Scientist: A methionine sits in a loop of this copper-binding protein from Pseudomonadota, with three more on nearby strands. We have a nanobody against that patch, and both chains are numbered sequentially.

The target is: MVSHLREEKSPRTYFDAARPPAAASTPAMPLVQGDVPKVDVAKGLVVLRHDDVLNLAMPPMTMAFDVADSRMFDGLKACDKVSFQAEMVKGKPTVTELEHAAAR

The starting nanobody is: QVQLVESGGGLVQPGGSLRLSCVASGFTFSGSVVNWFRQAPGKEREFVAGVITGSGFAYYADSVKGRFTVSRDDAKNTVYLQMNSLKPEDTGVYYCKRFDLTTREYLWGQGTQVTVSS

Here is the predicted structure of the unmutated complex.
């Protein structure tokens, strides 16, 4: 199994722009832009001030998310800018991918 | 026959309270995100509050945080918006919107009018 499958078909399912409310203003991009007002490693939470999270129908806002992997906290600090993906995991909005926008 | 029906709107004085209901017909809310939006005359529709039905996780626009509470009653297939300390700027038509987390389909209600005025 070579050459797949990371970019694999999963990302397409939550950016289905065929629905009427989803105007063609956004390409099928998997990551959401935001910044980090606060990190609470002890509680396993990251607070994100984020753009639309389309796969969860969340508008731009600031809220706390769980993280899928505690290593996502590595190097993460308040005021960082990030790109992330979130999903419902165990009934909670959870960051499943995280990249530092300024870290390169 | 899938639909959402909002109710509970009305005329209320500043400082008053109302409770809106959003009732699902023809489906259950399980596996959904239910958002409340509102639209004042001449303005764009704006987000008010939302709830993720499986967990009951709720979230709010800054303009209503501390005054509004969203909740659900799974037995009645209903989502509520409790609005306290109402202000004239809360006036508008309130819509509930359901997003199915599995199918990614949206459904809008027809709206219920809330008027905050002396």
């Amino acid at each position: 199994m070579v050459s797949h499958l990371r970019e694999e078909k999963s990302p397409r399912t939550y950016f289905d722009a065929a629905r009427p409310p989803a105007a063609a203003s956004t390409p099928a991009m998997p990551l959401v832009q935001g910044d980090v007002p606060k990190v609470d490693v002890a509680k396993g939470l990251v607070v994100l001030r984020h753009d639309d999270v389309l796969n969860l129908a969340m508008p731009p806002m600031t809220m706390a998310f769980d993280v899928a992997d505690s290593r996502m906290f590595d190097g993460l600090k308040a005021c960082d800018k990030v790109s992330f993906q979130a999903e419902m995991v165990k009934g909670k909005p959870t960051v499943t991918e995280l990249e530092h926008a300024a870290a390169r | 026959q899938v639909q959402l029906v909002e109710s509970g709107g009305g005329l209320v004085q500043p400082g008053g309270s109302l409770r809106l209901s959003c009732v699902a017909s023809g489906f259950t809310f399980s596996g959904s995100v239910v958002n409340w939006f509102r639209q004042a005359p001449g303005k764009e529709r704006e987000f008010v509050a939302g709830v993720i039905t499986g967990s009951g996780f709720a979230y709010y626009a800054d303009s209503v945080k501390g005054r509004f509470t969203v909740s659900r009653d799974d037995a009645k297939n209903t989502v509520y918006l409790q609005m306290n300390s109402l202000k004239p700027e809360d006036t508008g038509v309130y819509y509930c919107k359901r997003f199915d987390l599995t199918t990614r389909e949206y459904l809008w209600g027809q709206g219920t009018q809330v008027t905050v005025s002396s």

How do they meet?

Colleague: The binder's CDR1 and CDR3 face the target loop from Asn55 to Pro59, where binder Asn35 hydrogen-bonds to the backbone of target Ala57. CDR2 covers the target's Met58, Met61, Met63, Met88, Gly91 and Pro93. All structures and binding effects here, however plausible, are computed rather than measured.

Scientist: What happens with Phe57Gly, Phe99Leu and Arg104Asn in the binder?

Colleague: That variant scores far below the start. In CDR2, Phe57 lies against target Met63 and Pro93, while in CDR3, Phe99 covers target Asn55, Leu56 and Ala57 and Arg104 grazes Asn55. Losing two rings probably strips away nonpolar contact, but the variant has no reliable placement to inspect.

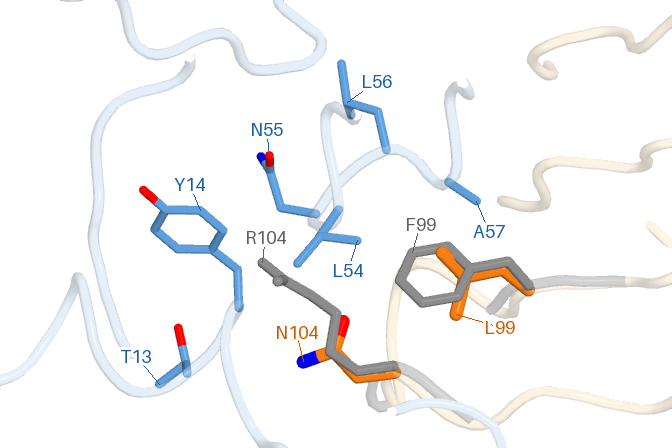
Phe99Leu and Arg104Asn overlaid on the earlier pose near target Asn55, Leu56 and Ala57, with old side chains gray, new ones orange and target residues blue. Each close-up shows one of several predicted models, with close polar atoms joined by dashes; the discussion ignores those that don't recur across predictions.

Scientist: And Ile52Tyr, Tyr59His and Thr103Val?

Colleague: They are predicted to be strongly deleterious. In CDR2, Ile52 meets target Met88, and Tyr59 rests on target Met58 and Met61. Thr103 in CDR3 has no lasting partner. Tyrosine might crowd Met88, and histidine offers methionines a smaller, more polar ring, though no clear binding mode emerges to check either idea.

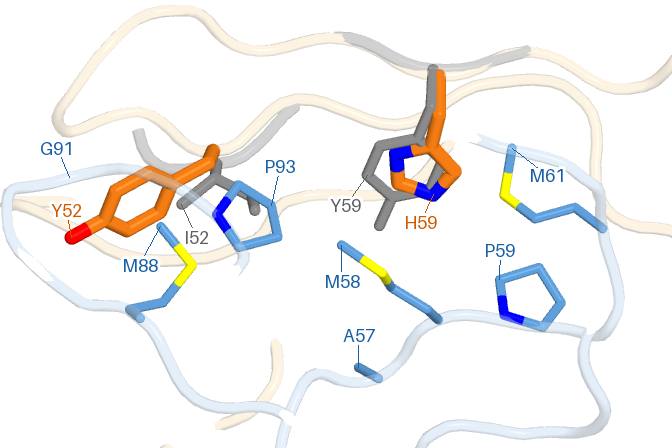
Tyr59His and Ile52Tyr overlaid on the earlier pose, with target Met58, Met61 and Met88.

Scientist: How about Asn35Ser, Phe99Tyr and Thr103Ser?

Colleague: This variant scores below the start, and its position is uncertain. Serine may be too short to keep the binder's hydrogen bond to the Ala57 backbone, and tyrosine brings a hydroxyl to a largely nonpolar contact. Their effects cannot be separated.

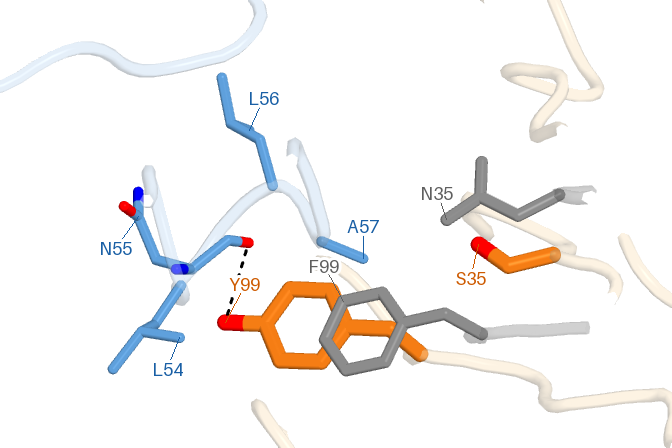
Phe99Tyr and Asn35Ser beside target Asn55, Leu56 and Ala57.

Scientist: What of Ile52Val, Phe99Pro and Thr103Val?

Colleague: The set is predicted to be very harmful, leaving no dependable complex. Valine shortens the binder's reach toward target Met88. Proline removes the ring over the target loop and restricts the CDR3 backbone, which could reshape it.

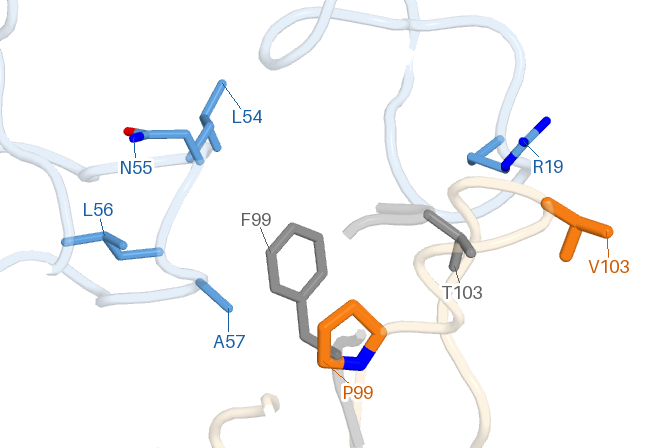
Phe99Pro and Thr103Val overlaid on the earlier pose, with target Arg19 and Leu54 through Ala57.

Scientist: Suppose we take Val33Lys with Phe57Tyr.

Colleague: That scores far below the start. Val33 in CDR1 touches target Ala57, whose methyl group offers nothing to a lysine's charge. Tyrosine adds a polar group to the ring serving target Met63 and Pro93. Either could be costly, and the new contacts are unresolved.

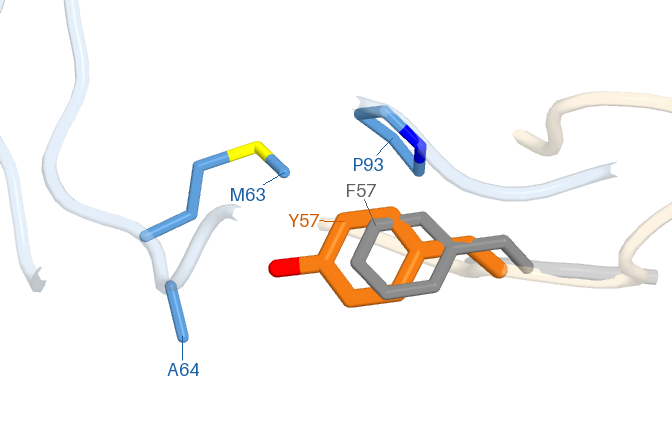
Phe57Tyr overlaid on the earlier pose, next to target Met63, Ala64 and Pro93.

Scientist: What does Arg104Gly do alone?

Colleague: It is predicted to be deleterious. The arginine only brushes target Asn55, so contacts explain little about why the binder no longer settles into place. Glycine may make CDR3 too flexible.

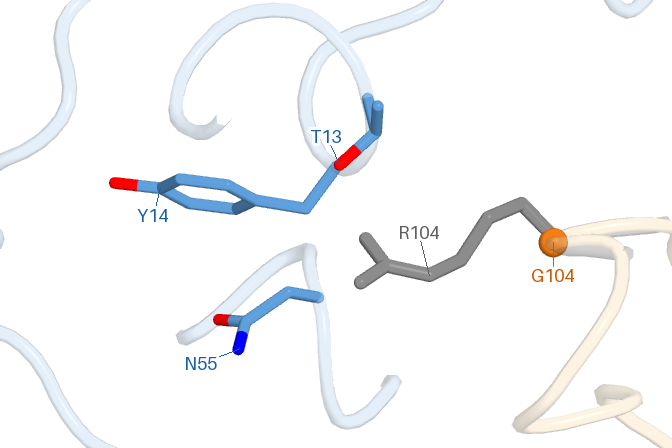
Arg104Gly overlaid on the earlier pose, near target Thr13, Tyr14 and Asn55.

Scientist: And Tyr59Gln by itself?

Colleague: The variant scores far below the start. A flexible amide replaces the ring against target Met58 and Met61, and the placement becomes unreliable. Methionine's polarizable sulfur and methyl group sit well against aromatic rings, so I infer that this contact helps anchor the binder.

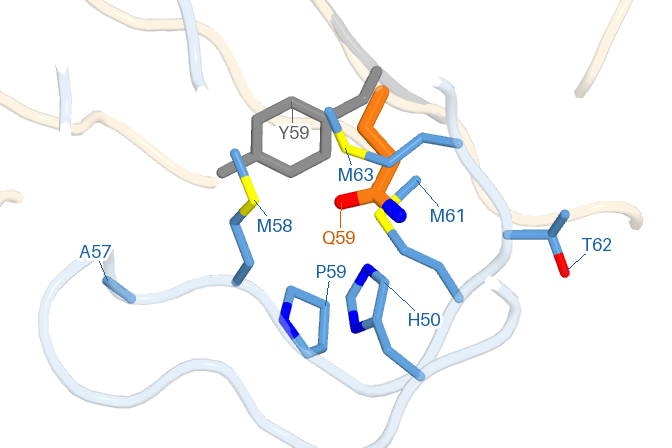
Tyr59Gln overlaid on the earlier pose, with target Met58, Pro59, Met61 and Met63.

Scientist: Where do Phe57Val, Phe99Gly and Arg104Lys land?

Colleague: Far below the start in the predictions, without a convincing arrangement. Lysine preserves the charge, but valine offers target Met63 and Pro93 less surface, and glycine leaves no side chain over the target loop. The combined loss of contact is a plausible cause.

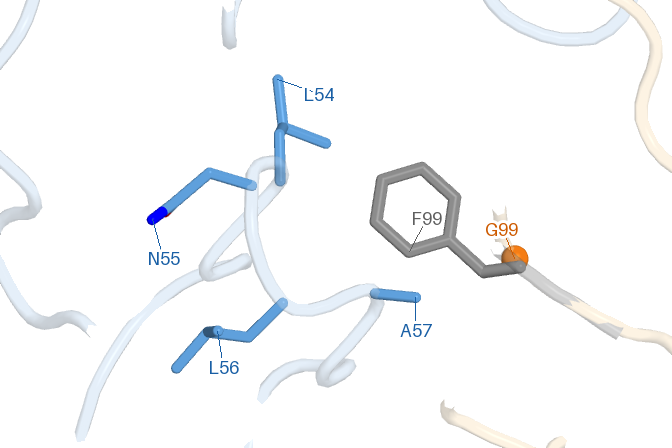
Phe99Gly overlaid on the earlier pose, facing target Leu54 through Ala57.

Scientist: Then consider Phe57Trp, Glu105Pro and Tyr106Trp.

Colleague: These are predicted to be very harmful. In CDR3, Glu105 has no consistent contact and Tyr106 just skims target Leu54 and Ala57. Tryptophan might be too broad beside target Met63 and Pro93, or proline might distort CDR3. No trustworthy structure distinguishes these possibilities.

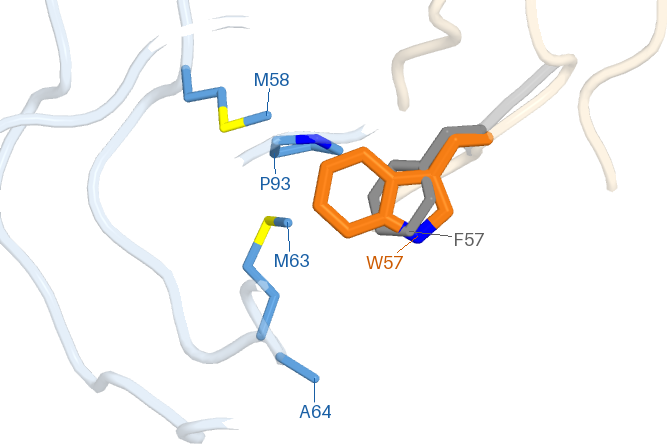
Phe57Trp overlaid on the earlier pose, among target Met58, Met63 and Pro93.

Scientist: What about Gly31Pro, Leu101Phe and Arg104Gly?

Colleague: The trio scores far below the start, with its docking unresolved. Leu101 in CDR3 meets target Leu56, where a rigid ring may fit poorly. Gly31 has no steady partner, but proline could bend CDR1. Arg104Gly is already unfavorable alone, so it may account for part of the drop.

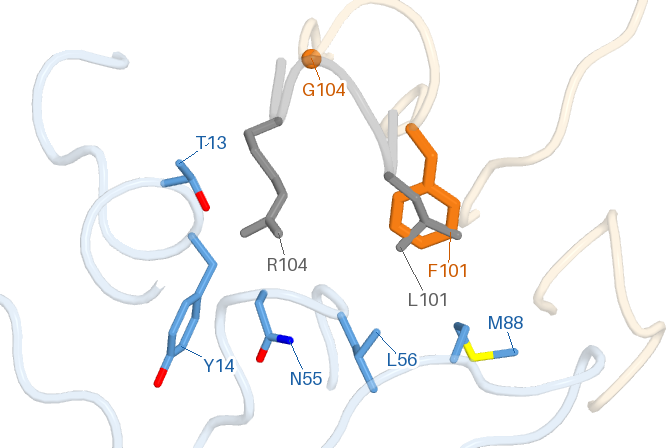
Leu101Phe and Arg104Gly overlaid on the earlier pose, with target Asn55, Leu56 and Met88.

Scientist: How do Ser55Trp and Tyr106Met fare?

Colleague: They are predicted to be harmful. Ser55 in CDR2 touches target Gly91 and hydrogen-bonds to its backbone. Tryptophan trades that hydroxyl for considerable bulk, while methionine replaces a ring at the edge of the interface. The resulting fit is too uncertain to blame either one.

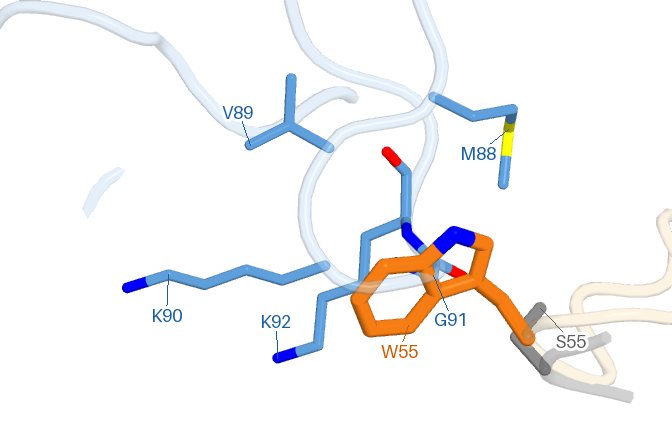
Ser55Trp overlaid on the earlier pose, beside target Met88 through Lys92.

Scientist: And Phe99Thr with Arg104Asn?

Colleague: This pair is predicted to be beneficial and becomes the running best. The binder shifts, with Thr99 keeping only target Ala57 from phenylalanine's contacts and Asn104 making no steady contact. Binder Ser55 also loses its hydrogen bond to target Gly91. Those losses don't explain a gain, though a smaller residue at 99 might let the binder seat differently. Neither mutation can take the credit alone.

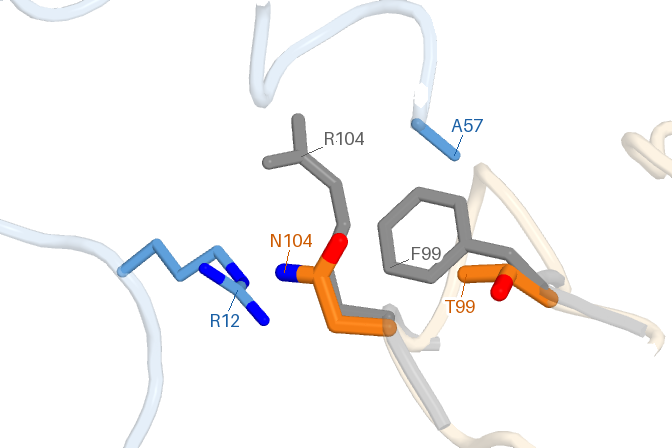
Phe99Thr and Arg104Asn with target Arg12 and Ala57, the old binder overlaid on the new pose.

Scientist: On that background, what do Ser55His, Phe57Met and Leu101Ile do?

Colleague: They score far below the running best and leave the binding mode unclear. Ser55 still touches target Gly91, and Leu101 now meets both target Leu56 and Ala57. Methionine and isoleucine stay hydrophobic, but one lacks a flat face for target Met63 and Pro93 and the other branches closer to the backbone. Shape may matter here, though histidine could also contribute.

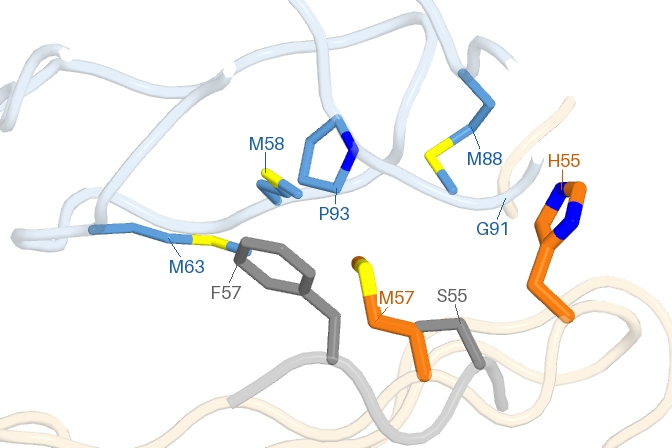
Phe57Met and Ser55His with target Met63, Met88, Gly91 and Pro93.

Scientist: What about Ser55Tyr alone?

Colleague: It is predicted to be helpful and is carried forward. Tyrosine keeps the contact with target Gly91 and adds one with Met88, which likely explains the gain. The serine's hydrogen bond is already gone, so there is little to sacrifice. Tryptophan and histidine appear here only alongside other mutations, so we cannot say whether any ring would serve.

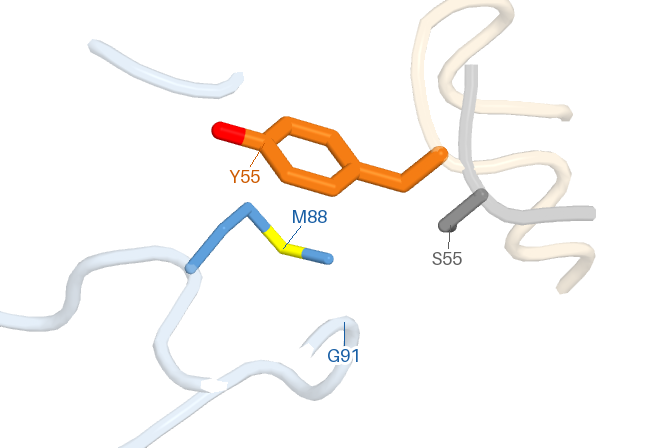
Ser55Tyr beside target Met88 and Gly91.

Scientist: Now take Phe57Leu, Tyr59Phe and Asn104Ser.

Colleague: That combination is predicted to be strongly deleterious, with no firm placement. Phe57 by now reaches target Met88 as well as Met63 and Pro93, and leucine may not span them. Phenylalanine at 59 keeps a ring for target Met58 and Met61 but drops the hydroxyl, and Asn104 has no regular partner to lose. I suspect position 57, without proof.

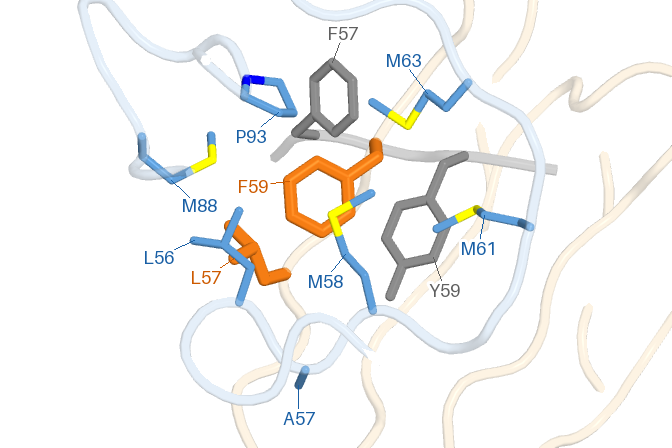
Tyr59Phe and Phe57Leu with target Met58, Met61, Met63, Met88 and Pro93.

Scientist: What comes of Gly31Asn, Thr53Val and Thr102Val?

Colleague: The variant scores above the running best and replaces it. Positions 31 in CDR1 and 53 in CDR2 have no stable target contact before or after, and position 102 in CDR3 loses a faint touch on target Ala23. The binder shifts again. Contacts don't account for the gain, which might come from changes in loop shape.

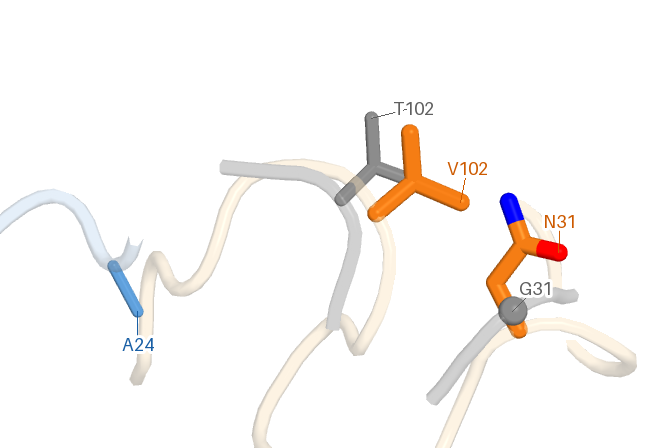
Thr102Val and Gly31Asn with target Ala24.

Scientist: And Thr99Ile?

Colleague: It scores far below the running best, so threonine stays. Both residues touch target Ala57, but the binder moves. Isoleucine is larger and lacks the hydroxyl, and either difference might disturb this seating. The contacts alone don't explain so large a drop.

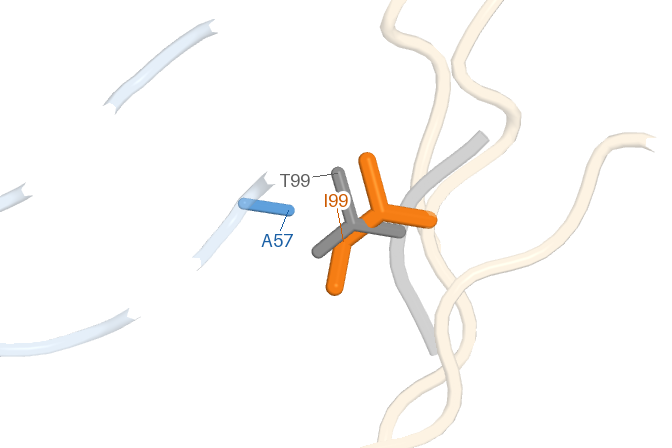
Thr99Ile beside target Ala57.

Scientist: Which design comes out best overall?

Colleague: The one carrying Gly31Asn, Thr53Val, Ser55Tyr, Phe99Thr, Thr102Val and Arg104Asn. It scores far above the start, with moderate confidence in the predicted interface.

Its sequence is: QVQLVESGGGLVQPGGSLRLSCVASGFTFSNSVVNWFRQAPGKEREFVAGVIVGYGFAYYADSVKGRFTVSRDDAKNTVYLQMNSLKPEDTGVYYCKRTDLVTNEYLWGQGTQVTVSS

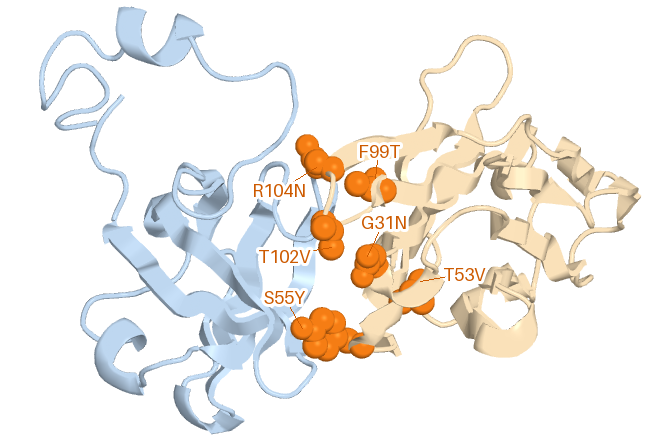
The whole final complex, with the target pale blue, the binder pale orange and side chains that differ from the start as orange spheres.

Scientist: So what does this target want from a binder?

Colleague: The predictions favor aromatic side chains over its methionines. Binder Tyr59 covers target Met58 and Met61, Phe57 covers Met63, Met88 and Pro93, and Tyr55 meets Met88 and Gly91, with Ile52 also against Met88. Single mutations support the tyrosines at 55 and 59. The case for Phe57 is less direct, since all its replacements come in combinations, though every one scores far lower.

Along the target loop, the favored design uses binder Val33 and Thr99 against Ala57, Leu101 against Leu56, and Asn35 to hydrogen-bond to the Ala57 backbone. Asn35 and the framework's Phe37 and Phe47 surround target Pro59, with Phe47 also reaching Met61.

The predictions argue against glutamine at 59, isoleucine at 99 and, on the starting background, glycine at 104. More tentatively, they discourage replacing Phe57, putting a charge at 33 or adding prolines to the binding loops.